Side-chain changes in a minibinder for a sunflower helical domain

The target was a Helianthus annuus protein of the tetratricopeptide-like helical domain superfamily, possibly a single domain of it.

Target sequence: MQMKPNDYKMVVSECSMALQVQPGYVRALLRRARAFEAVGKYEMVMLDVQTLLAADPSHRDALEIARRLRGPIIGARQEAQQDLQGS

Starting binder sequence: MSEEERRRLLREKGRLYYAEYLIHSAILAAEERGEEAGGVSEEERRELREEIAEMMSDPEIREFFEEIERELA

Backbone model:
């Protein structure tokens, strides 16, 4: 089942509230990061990943997200740069 | 290309550079601690450091990073 954009905003809001109470709450950080990934806000994904890795530098789920997204992020950045140069 | 579309692409480029910077930093930090031995070659580590240095040497890219951080505050 594919979530709608408003569903991701609700998940982000809920996780953000939990993180205000407990900034290192691993499940909230992972859930928020996955919600951001679904809507393509990759800088927000990586900020949550960075928080997880600051607390646990060998956190496997956080490292897996980083490795998975490297190719897509570089490709998207290159495409955006080409589109800007093409004008 | 409309001015609106150009501004959108500039913001997306900045966000994607920031994500790339954070990914490179995370991979290098993990390799420095030996947590992912054999996952990234020494040549790859050198390339990642060079890419980060290039980003940080560009005032326009640094301004993108600062703008993103202000939005997060």
């Amino acid at each position: 089942m594919q979530m709608k954009p408003n569903d991701y905003k609700m998940v982000v809001s809920e996780c953000s509230m939990a993180l205000q109470v407990q900034p290192g709450y691993v499940r909230a950080l992972l859930r928020r990061a996955r919600a951001f990934e679904a809507v393509g806000k990759y800088e927000m994904v990586m900020l949550d990943v960075q928080t997880l890795l600051a607390a646990d530098p060998s956190h496997r789920d956080a490292l897996e997200i980083a490795r998975r997204l490297r190719g897509p992020i570089i490709g998207a950045r290159q495409e955006a740069q080409q589109d800007l140069q093409g004008s | 290309m409309s001015e609106e579309e150009r501004r959108r692409l500039l913001r997306e480029k900045g966000r994607l550079y920031y994500a790339e910077y954070l990914i490179h930093s995370a991979i290098l930090a993990a390799e420095e601690r030996g947590e992912e031995a054999g996952g990234v070659s020494e040549e790859e580590r050198r390339e990642l450091r060079e890419e980060i240095a290039e980003m940080m040497s560009d005032p326009e890219i640094r301004e993108f990073f600062e703008e993103i951080e202000r939005e997060l505050a």

All structures and all shifts in binding were computed, and none was checked by experiment.

The first variant, E69R, ranked far lower than the starting design, which remained the parent sequence. Binder E69, in helix 3, had no steady contact with the target, and the arginine variant could not be placed reliably on it. The change reversed a charge, but the contacts did not explain the loss.

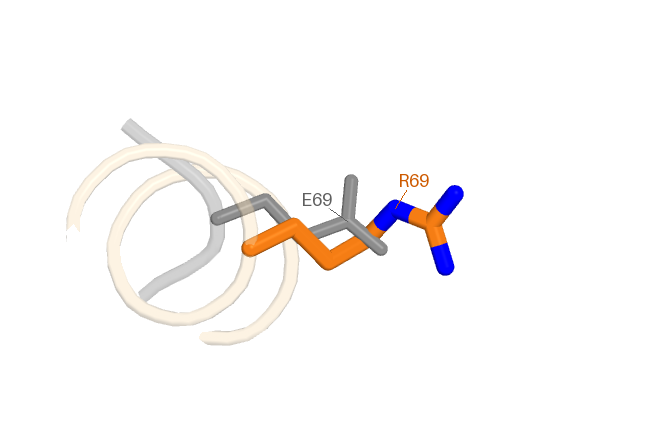
E69R is overlaid on the parent's pose, with the old side chain gray and the new one orange; target residues, blue in close-ups, are too distant to appear here. Here and below, any dashes link polar atoms that lie close in one sampled model; the text goes by what most predictions agree on, which may be fewer bonds.

With M1S+E20I, predicted affinity decreased sharply. Binder M1, in the terminal loop, had rested against target S87, while E20 in helix 1 had lain against target I74 and formed a salt bridge with R77. No dependable binding mode emerged for the variant. Isoleucine cannot pair with arginine, so the missing charge was a plausible cause, although M1S may have contributed.

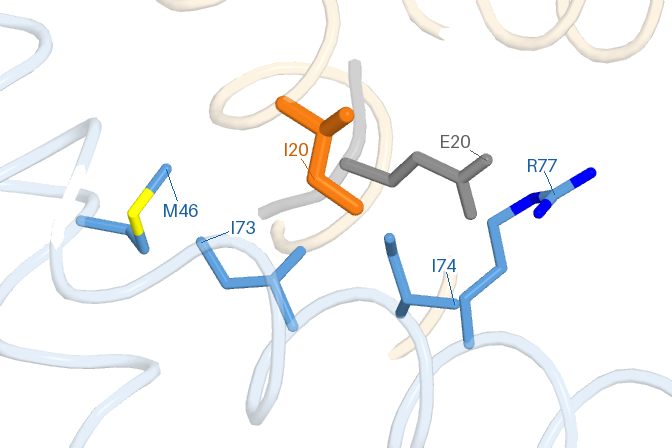
E20I is shown with target M46, I73, I74 and R77.

K13N was predicted to destabilize the complex greatly. The lysine, in binder helix 1, had stretched along target Q81 and L84, and the position of the binder became uncertain without it. Lysine offers a run of methylene groups as well as a charge, and the short, polar asparagine probably could not cover the target leucine in the same way.

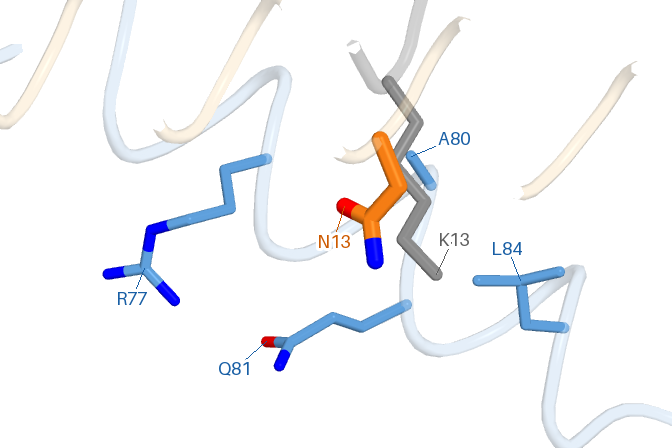
K13N appears beside target R77, A80, Q81 and L84.

The double change L16I+E20D ranked much worse than the parent sequence. In helix 1, binder L16 had contacted target A76 and R77, one turn from the salt bridge made by binder E20. Both replacements preserved chemical class, yet the variant gave no trustworthy model of the complex. Isoleucine branches closer to the backbone and aspartate is one methylene shorter, so either could have spoiled the fit around target R77.

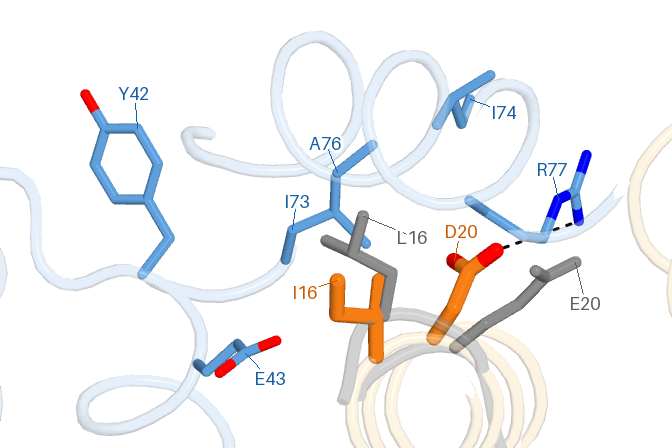
L16I+E20D is drawn with target Y42, E43, I73, I74, A76 and R77.

L9I+Y17T left predicted affinity about the same and was not carried forward. Both positions lay in binder helix 1. L9 had touched target L84, and I9 reached A80 and D83 as well. However, T17 only grazed target R77, against which the tyrosine had rested, and binder K13 lost its contact with target L84. The gains and losses may have offset one another, or each may have mattered little.

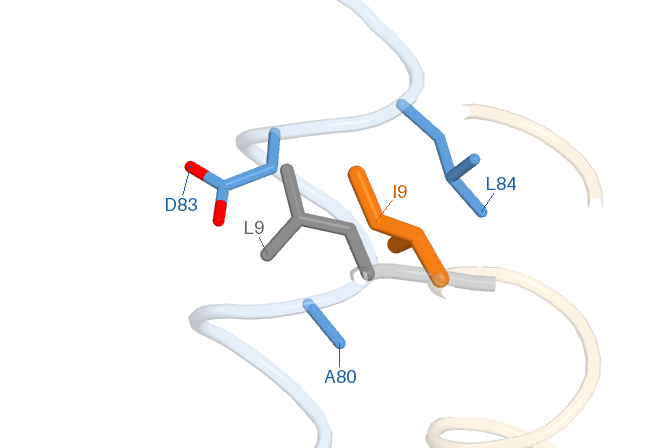
L9I is shown next to target A80, D83 and L84.

A large decrease in predicted affinity followed L9Y+A26G. Binder L9 had met target L84, and A26, farther along helix 1, had been in marginal contact with target L53 and L63. The variant's own contacts could not be established. Tyrosine might have been too bulky, while glycine removed a methyl group and tends to weaken helices, but the two effects were not separated.

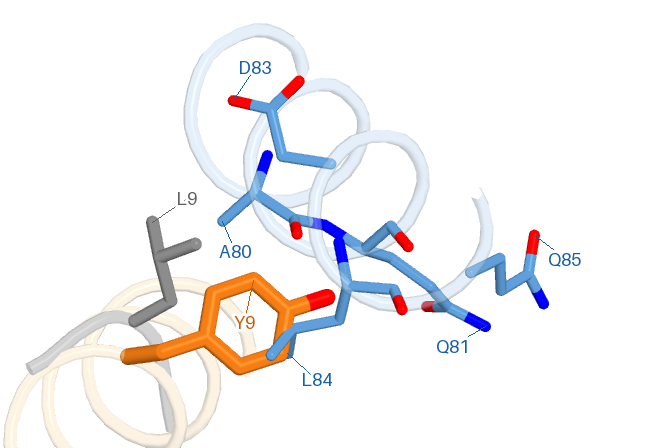
L9Y is superimposed on the parent's pose, near target A80, Q81, D83, L84 and Q85.

I23W ranked far lower than the parent sequence. Binder I23 projected from helix 1 into a site formed by target M46, L69, R70 and I73. With tryptophan there, the model settled on no convincing arrangement of the two chains. The site was largely nonpolar, but it was probably too confined for an indole ring.

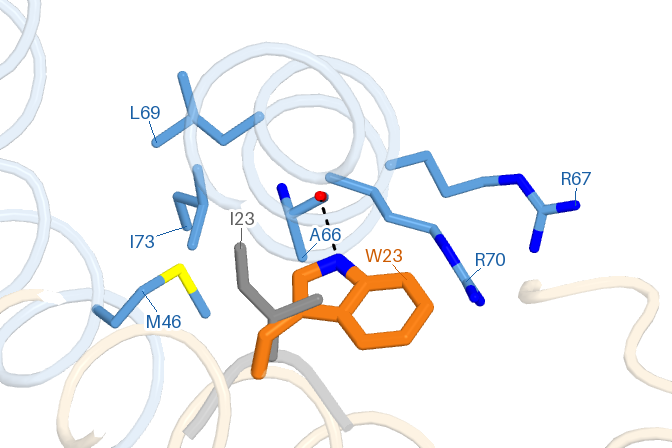
I23W is displayed among target M46, A66, R67, L69, R70 and I73.

For E20F, predicted affinity again decreased steeply. Phenylalanine could in principle have covered target I74, as the binder's glutamate had, but it could not replace the salt bridge to target R77, and no reliable complex was obtained. Because this change was made alone, it pointed to position 20 more directly than the earlier pairs had. Together, the three variants suggested a need for both the charge and the reach of glutamate.

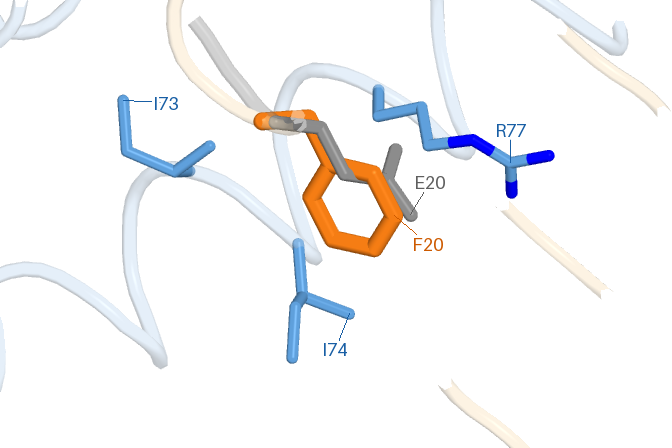
E20F is shown with target I73, I74 and R77.

L48K, in binder helix 2, was predicted to destabilize the complex severely. The leucine had leaned on target R70, whereas the lysine variant had no well-defined placement. A positive charge introduced beside an arginine would be expected to repel it, and the loss of leucine's nonpolar surface may have added to the cost.

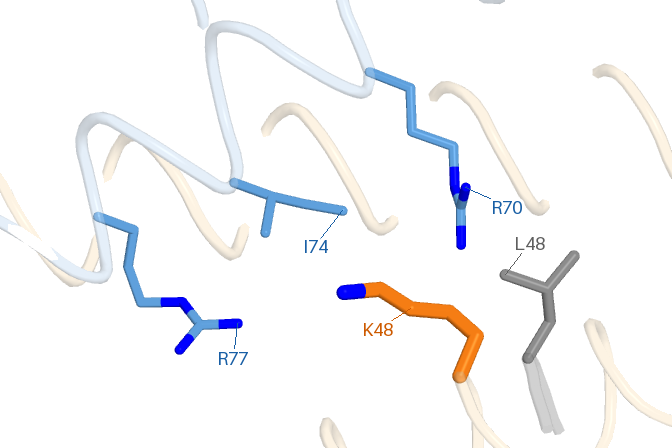
L48K is laid onto the parent's pose, with target R70, I74 and R77.

I23V ranked far higher and became the new parent sequence. Binder V23 kept the contacts with target M46, R70 and I73, and touched A66 in place of L69. Elsewhere on helix 1, binder A19 gained a contact with target E43, and binder H24 gained one with target I74. Removing a single methylene may have let the helix seat more closely, a reading consistent with the poor result for tryptophan at this position.

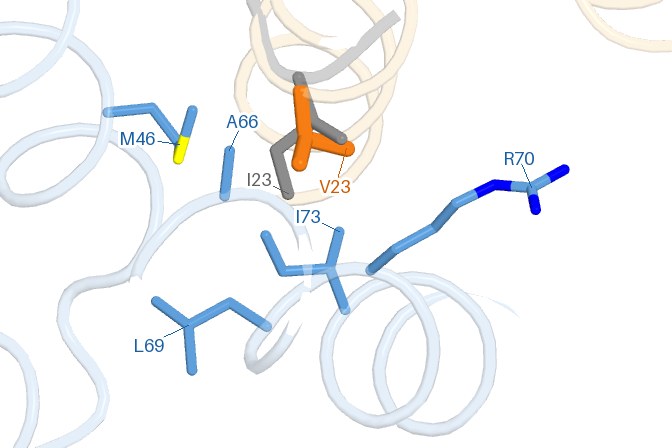
I23V appears among target M46, A66, L69, R70 and I73.

Adding M1H+Y17Q to this parent sequence decreased predicted affinity. Histidine at the binder's terminus contacted target S87 just as methionine had. Binder Q17 still lay against target R77, but it lacked the hydrogen bond to target Q81 that Y17 made in this background. That bond might explain why replacing the tyrosine had seemed tolerable earlier, though an effect of M1H could not be excluded.

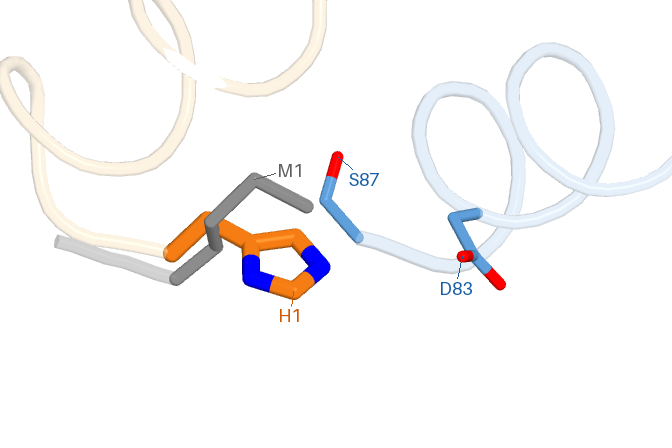
M1H is drawn beside target D83 and S87.

The variant E51M ranked worse. In the parent sequence, binder E51 reached from helix 2 to form a salt bridge with target R70, whereas methionine only brushed that arginine. A long, flexible side chain was apparently no substitute for the carboxylate.

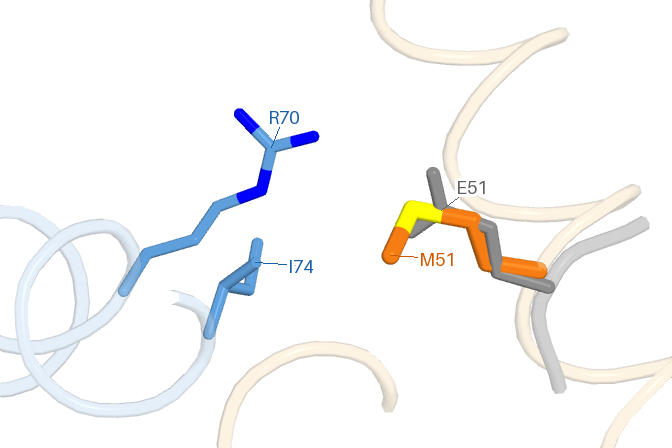
E51M is shown near target R70 and I74.

E35T+L72F was predicted to destabilize the complex. In a binder loop, T35 stayed against target S58 and added L63, but it lost the hydrogen bond that glutamate had made to S58. In helix 3, binder F72 contacted target M44, where leucine had contacted L47. Binder L9 also lost its contact with target D83. Either the missing hydrogen bond or the altered packing of helix 3 could have been responsible.

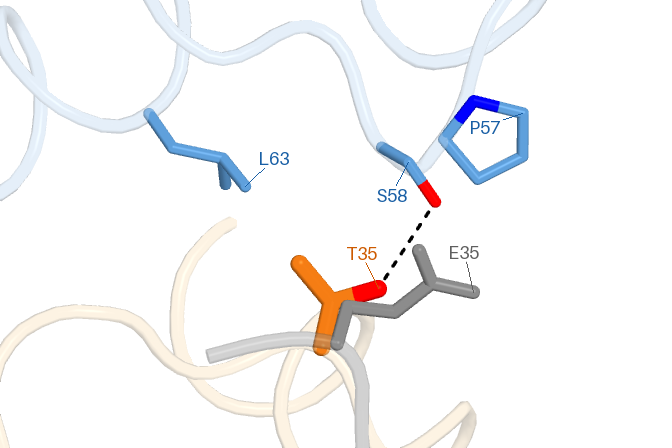
E35T is displayed with target P57, S58 and L63.

Predicted affinity decreased greatly with E51L. The salt bridge from binder helix 2 to target R70 disappeared, and leucine made no lasting contact with the target. Both nonpolar replacements had thus fared worse than glutamate, which supported a role for the charge. The contacts did little to explain why leucine cost more than methionine.

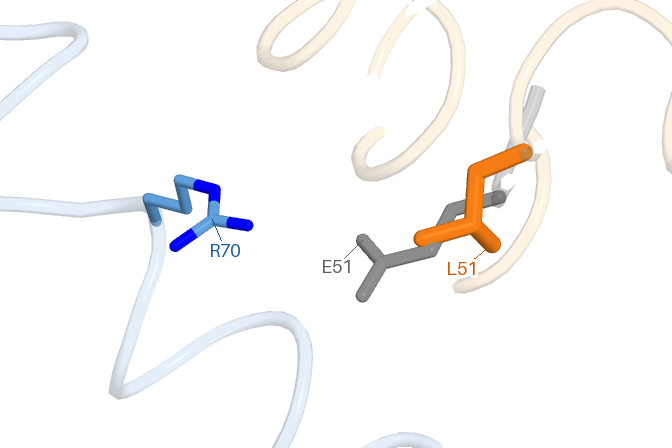
E51L is shown alongside target R70.

L9T ranked much lower than the parent sequence. Binder L9 had covered target D83 and L84, while threonine retained only L84. Isoleucine, which is also branched near the backbone, had been tolerated here in combination with Y17T. The smaller size and polar hydroxyl of threonine were therefore likelier causes than its branching.

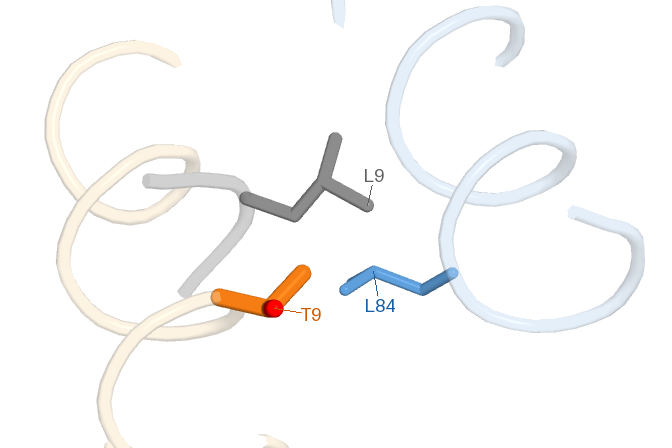
L9T is shown with target L84, the parent binder being overlaid on the variant's pose.

The change L16N was predicted to destabilize the complex strongly. Binder L16 had presented a nonpolar surface to target A76 and R77, and the asparagine variant could not be positioned with any certainty. Asparagine resembles leucine in outline, but its amide is costly to bury without hydrogen-bond partners, which probably made it a poor match for this patch.

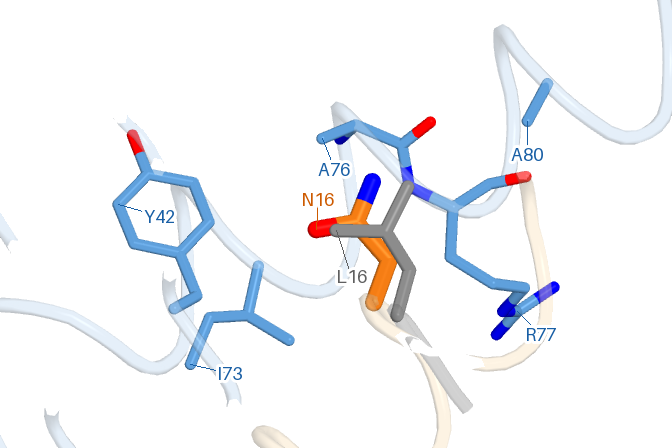
L16N is superimposed on the parent's pose, among target Y42, I73, A76, R77 and A80.

With H24F+A26V, predicted affinity increased, and both changes to helix 1 were kept. Binder F24 lay against target R70 and I74, as histidine had. Binder A26 had only skimmed the target, whereas V26 packed against its M46, V49, L53 and A66, although binder V23 gave up contacts with target A66 and I73. Valine plausibly filled a nonpolar hollow, and phenylalanine may have offered a more hydrophobic face to the same partners. Neither was tested alone, so the gain belonged to the pair.

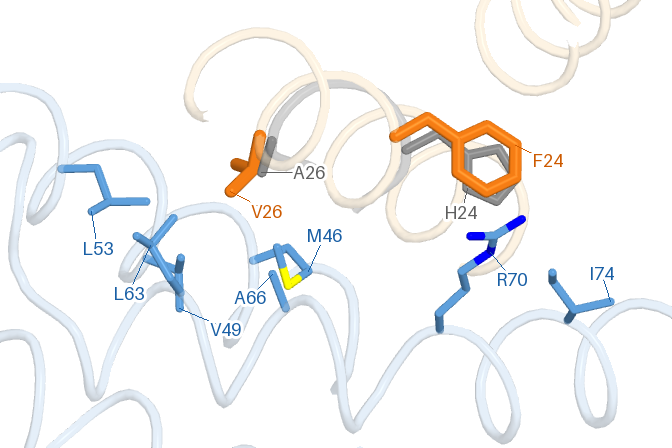
H24F+A26V is drawn with target M46, V49, L53, L63, A66, R70 and I74.

The best design overall carried I23V+H24F+A26V. It ranked far better than the starting design, and its interface was modelled with confidence.

Final binder sequence: MSEEERRRLLREKGRLYYAEYLVFSVILAAEERGEEAGGVSEEERRELREEIAEMMSDPEIREFFEEIERELA

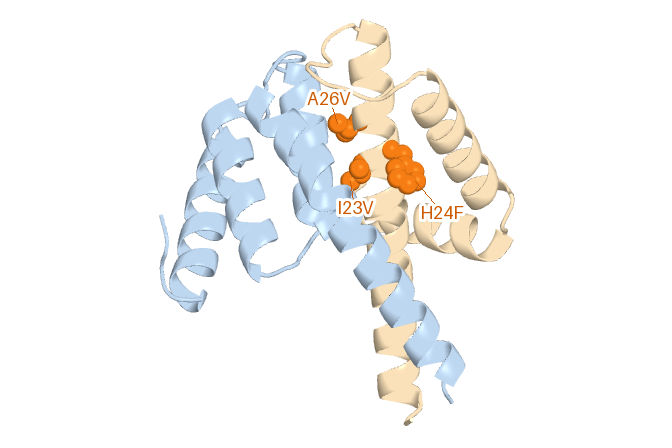
The whole final complex is shown with the target pale blue, the binder pale orange and the side chains of I23V+H24F+A26V as orange spheres.

The predictions favored a binder that laid helix 1 along the target with nonpolar side chains matched in size to each site. At binder position 23, facing target M46 and R70, valine was much preferred to isoleucine, and tryptophan was strongly disfavored. Valine at position 26, facing target M46, V49, L53 and A66, was favored together with phenylalanine at position 24. Toward the start of the helix, the preference was for leucine at position 16 against target A76 and R77, and for a sizeable aliphatic residue at position 9 and the long lysine at position 13 against target L84. Short polar residues at these three positions were heavily penalized.

Around this core, the predictions favored acidic partners for the target's arginines. Binder E20 paired with target R77, and glutamate was preferred at binder position 51 near target R70, although binder E44 supplied that salt bridge in the final model. The changes to avoid were nonpolar replacements of binder E20 or E51, lysine in place of L48 and, for reasons the contacts did not reveal, arginine in place of E69. The case for retaining binder Y17, E35 and L72 was less certain, because it rested only on paired changes.